User: A tyrosine on a loop of my target, a bacterial PEP-CTERM protein-sorting domain-containing protein, sits against both helices of a 73-residue minibinder.

The target: MNRKQVLSTLSGLLLSFVSHATIIDFNELANGEIVNGQYQLSHGVSIDATNLRLGQNNLAVAFDTSLINTQDPDLESPFSNINQPSLGIANPGNVLIIHENPNSCNDFICSNPDDEGRRPAGYFTINFSSAVLLESIDFFDIELAENGYTPQNAIHLFDAQNNEIFPADFYTPHTGGDNTWDRLNFDVAEVSSLRIHLNGSGAIDNIKFSVPEPGSIALFGLAVFGLVARRLK

The starting binder: NVPAIHALLAQKTQEYLEVFRAAGLDPDNKDPSVDGMPPEQEGDKRQLKAMEVEIRQIFHELMRARAAARAAQ

Predicted starting complex, target first:
Amino acid sequence: MNRKQVLSTLSGLLLSFVSHATIIDFNELANGEIVNGQYQLSHGVSIDATNLRLGQNNLAVAFDTSLINTQDPDLESPFSNINQPSLGIANPGNVLIIHENPNSCNDFICSNPDDEGRRPAGYFTINFSSAVLLESIDFFDIELAENGYTPQNAIHLFDAQNNEIFPADFYTPHTGGDNTWDRLNFDVAEVSSLRIHLNGSGAIDNIKFSVPEPGSIALFGLAVFGLVARRLK
Amino acid sequence: NVPAIHALLAQKTQEYLEVFRAAGLDPDNKDPSVDGMPPEQEGDKRQLKAMEVEIRQIFHELMRARAAARAAQ
Repeated sequence: MNRKQVLSTLSGLLLSFVSHATIIDFNELANGEIVNGQYQLSHGVSIDATNLRLGQNNLAVAFDTSLINTQDPDLESPFSNINQPSLGIANPGNVLIIHENPNSCNDFICSNPDDEGRRPAGYFTINFSSAVLLESIDFFDIELAENGYTPQNAIHLFDAQNNEIFPADFYTPHTGGDNTWDRLNFDVAEVSSLRIHLNGSGAIDNIKFSVPEPGSIALFGLAVFGLVARRLK
Repeated sequence: NVPAIHALLAQKTQEYLEVFRAAGLDPDNKDPSVDGMPPEQEGDKRQLKAMEVEIRQIFHELMRARAAARAAQ
């Protein structure tokens, strides 16, 4: 390997240490599984939901969109993207819902999962163990009557001091109703938590974010690069 | 210009809700939804869906304008 190839290879390797994009897609979970801490160790993420309907439990639940004849046919794959057609048809597997029927659940899983359709339905809370660059989230089965661009469908981003970042800038998108999806791009740095309000039926998936590499890993990579470059003289 | 786009979105959403209520739908009641409207109301459903297309376009214009404003900070 000549000097130019080694330096090019190390530069590419060094750049891959700078940031790591990741996606939570819920696809390893069971249909009806209660979502809370499953991603804490692997991704530094905890998730919960609040259901604003009286008498409900506050459960975020995985819903398998690949099943047929479920309690919610509007959340069965495939999904069309009418707002951004170039993103194409989605078959997301599992999505995240605010669960409507607490009596169908044990400590870990709900039978016959179904999303809360009451207006307002509630909100998800997503906490990051360290500040992230929040990139995008996918939304499913959201009708305009359920998302009137009000506080009941607002999205709030918070920094590590619990101050809101870009307040009143983000809202759950109207995807087009039954069997539709859309992607909301945030591209906001220094996010430590967020709250996503749903004013009715709907689901989220594909929480995409990047965790900045610690400066010590970047400095170590630069030191290794410098050592290799020096030896190639 | 973010304030103008937001005002237009609010205006069009209000117009939509007036048509929505005139079609016999209740914005506080999930049943029936626009997607679930019966065949005898197909004309009302078509009108509401057309208004939704316009409102979604304004929403995306607003999100683009807000993103541009954030990038300028």

How should I read comparisons between its variants?

Expert: Every structure and binding outcome here is computed, and none is measured. Each round compares one mutation with the template, meaning the best design so far.

User: Binder F59, on helix 2, rests against the target's Y149, Y171 and P173. Would swapping the template for the F59L variant improve binding?

Expert: No, it is predicted to be a large setback. No reliable binding pose emerges. Leucine probably cannot cover these three rings as a broad, flat phenylalanine does.

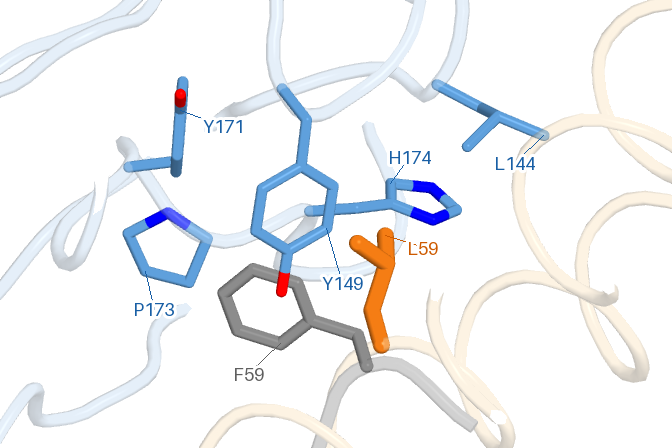
F59L near target Y149, Y171 and P173, with the old side chain gray, the new one orange and target residues blue. Here and below, any dashes link polar atoms that lie close in one sampled model; the text counts only contacts that most of the models share.

User: E52, also on helix 2, lies against the target's L144 and H174. Characterise the effect of E52F.

Expert: Very unfavourable: predicted binding suffers badly, and the binder's placement becomes uncertain. A rigid ring may be too bulky where flexible glutamate fits.

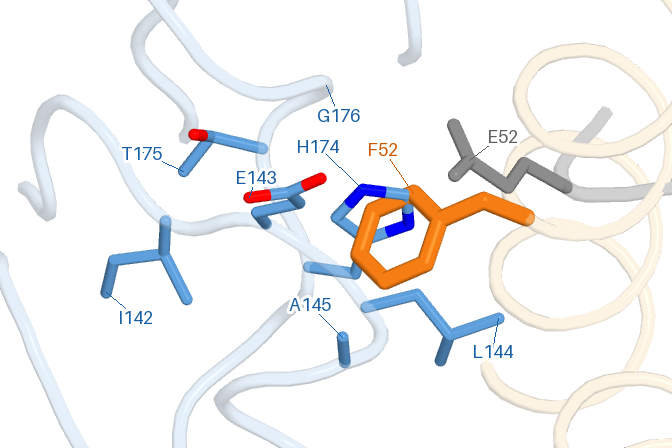
E52F beside target L144 and H174.

User: K30, in the binder's loop, forms a salt bridge with target E100 and touches target G117. K30H: keep or toss?

Expert: Either. Predicted binding is about the same, so the template retains lysine. Histidine contacts the target's G117 and R118, while binder H6 and R66 gain hydrogen bonds to target Y149. The lost salt bridge seems either dispensable or compensated for.

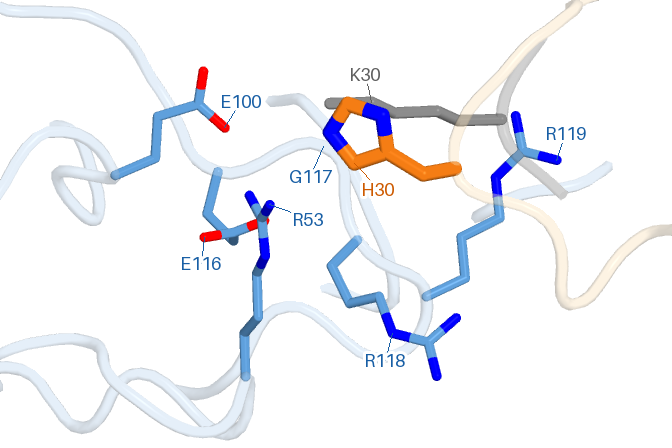
K30H with target E100, G117 and R118.

User: L9, on helix 1, leans on target Y149. Is L9K likely to reinforce the interaction?

Expert: No, it is predicted to undermine it. The complex has no dependable arrangement, perhaps because charged lysine covers the tyrosine ring less well than nonpolar leucine.

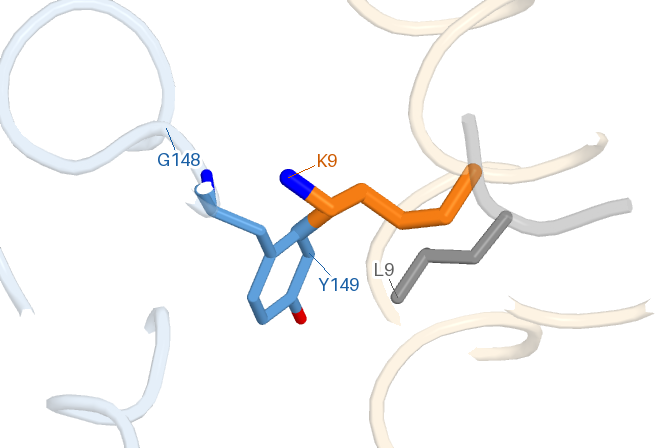
L9K next to target G148 and Y149.

User: R66, on helix 2, hydrogen-bonds to the backbone of target A168 and lies against target D169, forming a salt bridge. Would switching to R66N help?

Expert: Yes, it is a predicted improvement, and R66N joins the template. Asparagine still touches D169 and now hydrogen-bonds to its backbone. A short polar group may suit this loop better than a long, mobile arginine, even without the charge pairing.

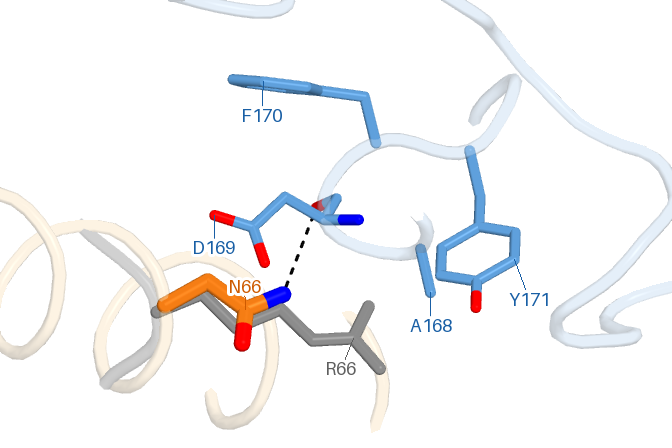
R66N alongside target A168 and D169.

User: Further along that helix, R70 contacts the target's F166 and F170 and forms a salt bridge with its D169. How would you characterise R70Y?

Expert: Strongly unfavourable for predicted binding, with no trustworthy pose. Arginine can lie along aromatic rings while pairing with an acid, and tyrosine presumably cannot do both jobs.

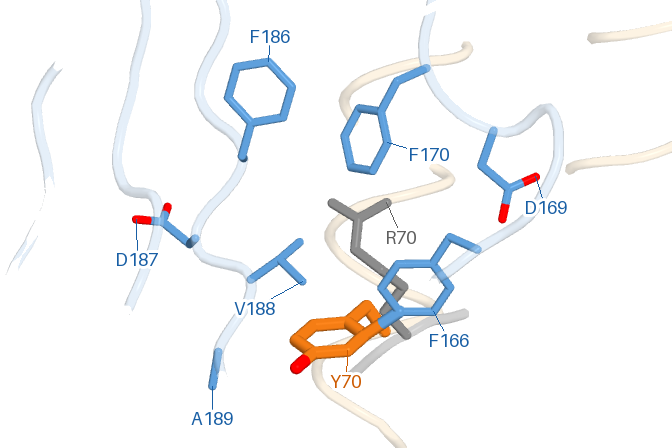
R70Y among target F166, D169 and F170.

User: A10, on helix 1, only grazes target Y149. Keep or toss A10M?

Expert: Keep; modelled binding improves, so the template now carries A10M and R66N. Methionine reaches the target's Y149 and T150. Binder H6 also gains a hydrogen bond to the Y149 backbone, binder T13 meets Y149, and binder L17 meets target A145. The longer side chain plausibly fills a gap and helps seat the helix.

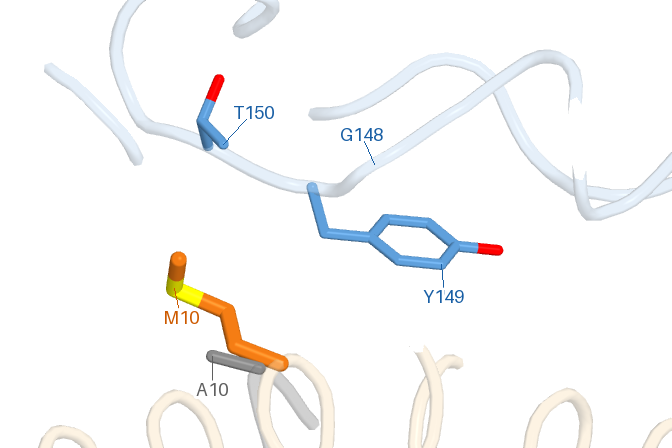
A10M by target Y149 and T150.

User: In this template, binder E52 rests on target H174. Is the interaction likely to be reinforced by E52P?

Expert: No, it is expected to be severely undermined, and the binder cannot be placed with confidence. Proline lacks the backbone hydrogen that a helix uses for bonding, so it may distort helix 2.

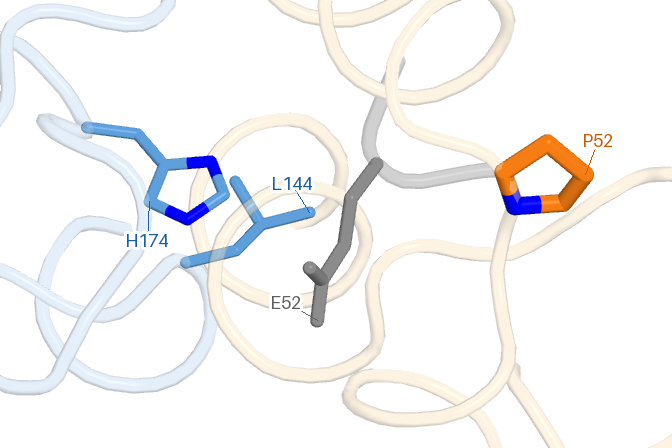
E52P near target L144 and H174.

User: Y16, on helix 1, sits against target L144. Would the Y16Q variant improve on the template?

Expert: No, the prediction is a major setback, with no clear docking position. Glutamine probably cannot replace the broad surface that an aromatic ring offers the leucine.

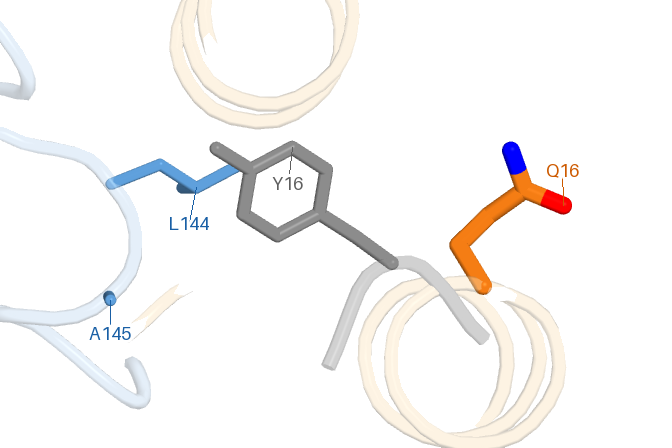
Y16Q with target L144 and A145.

User: H6, early in helix 1, hydrogen-bonds to the backbone of target Y149 and to target Y171, which it also lies against. Characterise H6F.

Expert: Unfavourable: computed binding falls sharply, and the pose is uncertain. Phenylalanine keeps a ring but lacks histidine's hydrogen-bonding nitrogens, which may be the problem.

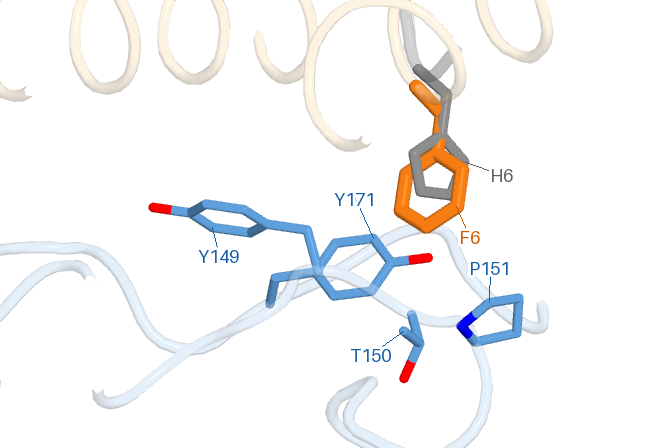
H6F beside target Y149 and Y171.

User: And H6L, replacing that same histidine: keep or toss?

Expert: Toss; predicted binding is much worse, again without a reliable pose. Aromatic and aliphatic replacements both fare poorly, suggesting that histidine's polarity or particular shape matters here.

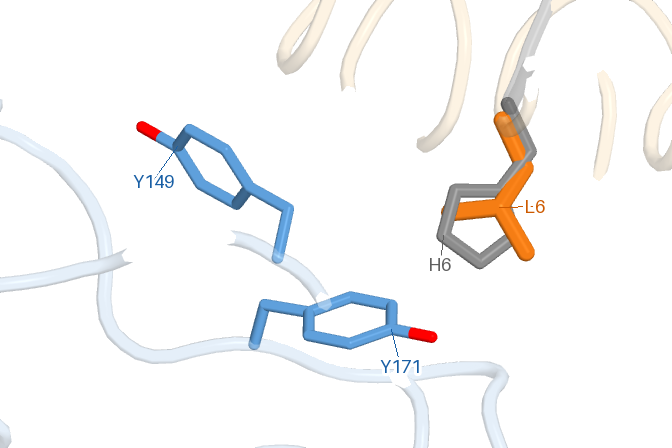
H6L beside target Y149 and Y171.

User: D35, in the binder's loop, sits close to another negative charge, target D178. Is D35N likely to strengthen the interaction?

Expert: No, it is predicted to weaken it greatly. The binder shifts, leaving asparagine just brushing target R119. Binder H6 loses its hydrogen bond to target Y149, binder D26 its backbone bond to R119, and binder L17 its packing against target A145. Removing a repulsion sounds helpful, and the local contacts do not explain the shift.

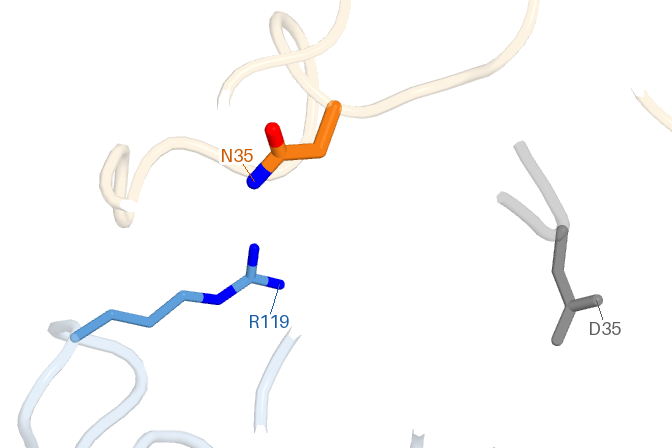
D35N with target R119.

User: R56, on helix 2, contacts the target's I82, N83 and H174 and hydrogen-bonds to N83. Would trading the template for R56S improve binding?

Expert: Yes, an improvement is predicted, and R56S is carried forward. Serine keeps the hydrogen bond and still touches N83 and H174. Binder E52 gains a backbone hydrogen bond to H174, binder F59 reaches target L184, and binder H60 bonds to target Q84. A small residue may let helix 2 settle closer. Binder H6 loses its contacts with target Y149 and Y171, so those bonds may not fully explain its earlier sensitivity.

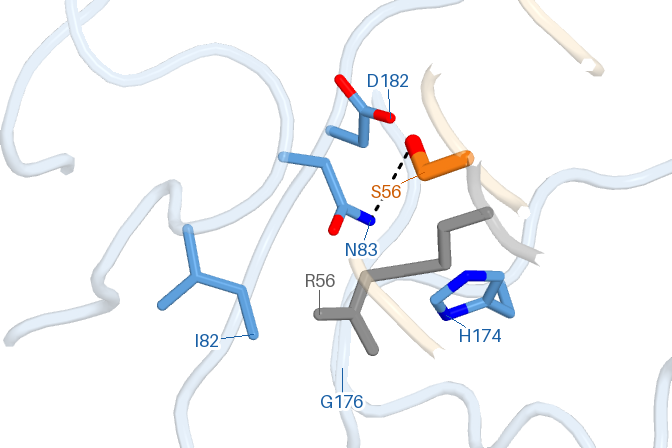
R56S among target I82, N83 and H174.

User: L17, on helix 1, now only skims target A145. What is the effect of L17F?

Expert: Neutral: predicted binding is essentially unaltered, and leucine stays. Phenylalanine makes fuller contact with A145, but so small a partner probably offers little to gain.

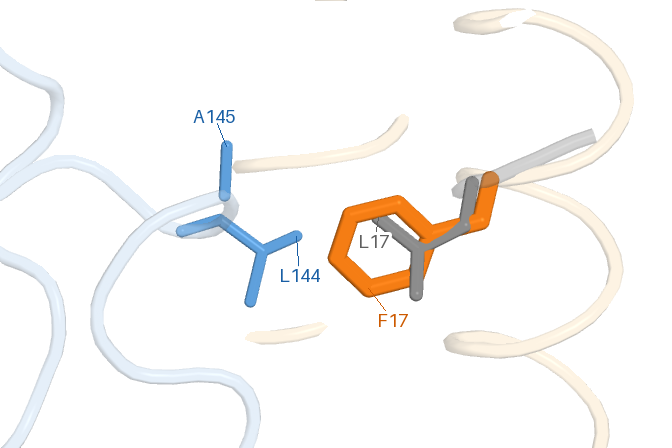
L17F next to target L144 and A145.

User: Binder K30 now makes only glancing contact with the target's G117 and R119. K30Q: keep or toss?

Expert: Either. Modelled binding is about level, and the template is unchanged. Glutamine rests against target R118. Together with K30H, this suggests a tolerant position at the edge of the interface.

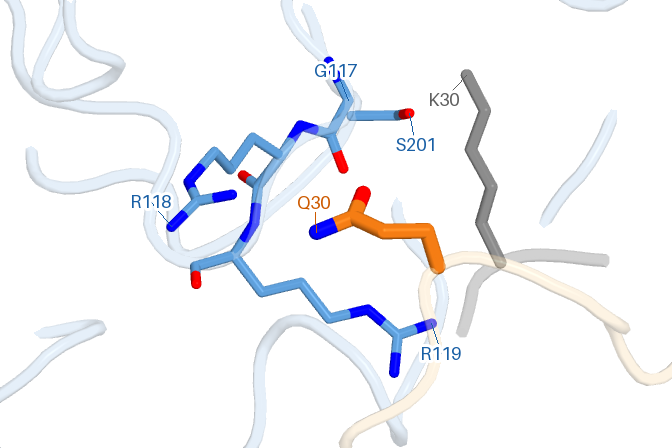
K30Q near target G117, R118 and R119.

User: H60, on helix 2, hydrogen-bonds to the target's Q84 and D182 and lies against Q84. Is H60Q likely to reinforce the interaction?

Expert: No, it is predicted to leave it much as it is, so histidine remains. Glutamine still touches Q84, and both it and binder Q57 hydrogen-bond to the backbone of target N83. One set of polar contacts seems to stand in for another.

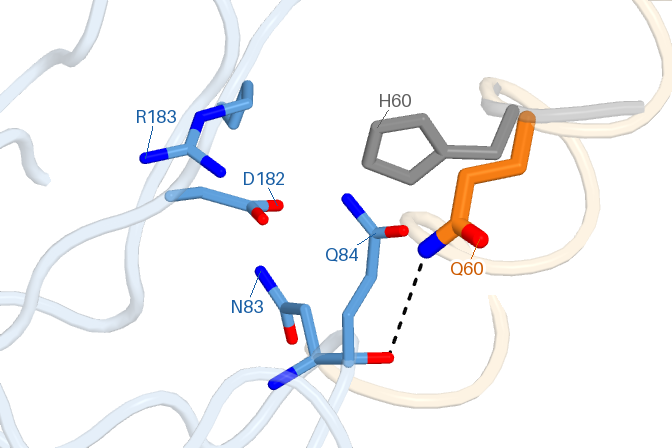
H60Q with target N83, Q84 and D182.

User: Which design comes out best overall?

Expert: The one combining A10M, R56S and R66N. It has a confidently modelled interface and is predicted to bind far better than the starting binder.

Its sequence: NVPAIHALLMQKTQEYLEVFRAAGLDPDNKDPSVDGMPPEQEGDKRQLKAMEVEISQIFHELMRANAAARAAQ

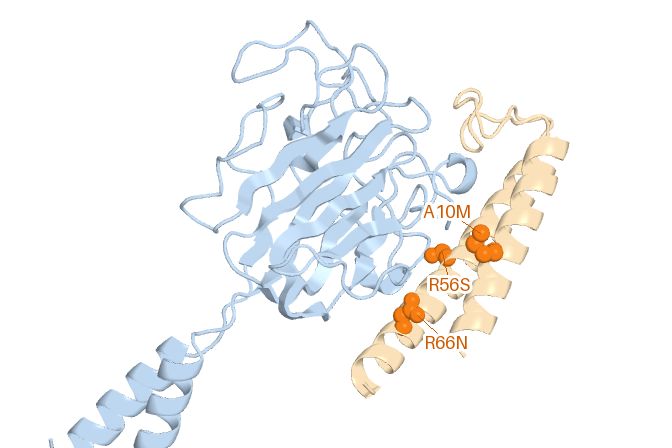
The whole complex, with the target pale blue, the binder pale orange and the A10M, R56S and R66N side chains as orange spheres.

User: What does this target want from a binder?

Expert: The predictions favour nonpolar and aromatic cover for its loops. Binder L9 and M10 meet target Y149, binder Y16 covers target L144 and A145, and binder F59 spans target Y149, Y171, P173 and L184.

Around that core, they favour short polar side chains over arginine at binder positions 56 and 66, facing target N83 and D169. Arginine is preferred to tyrosine at 70, where it joins aromatic packing to a salt bridge. Binder H6, D35 and E52 are best retained, while positions 17, 30 and 60 tolerate the replacements tried.

In the binder, the predictions argue against losing the rings at 16 and 59, placing lysine at 9, making 6 nonpolar, swapping the acid at 35 for its amide, or putting a bulky ring or proline at 52.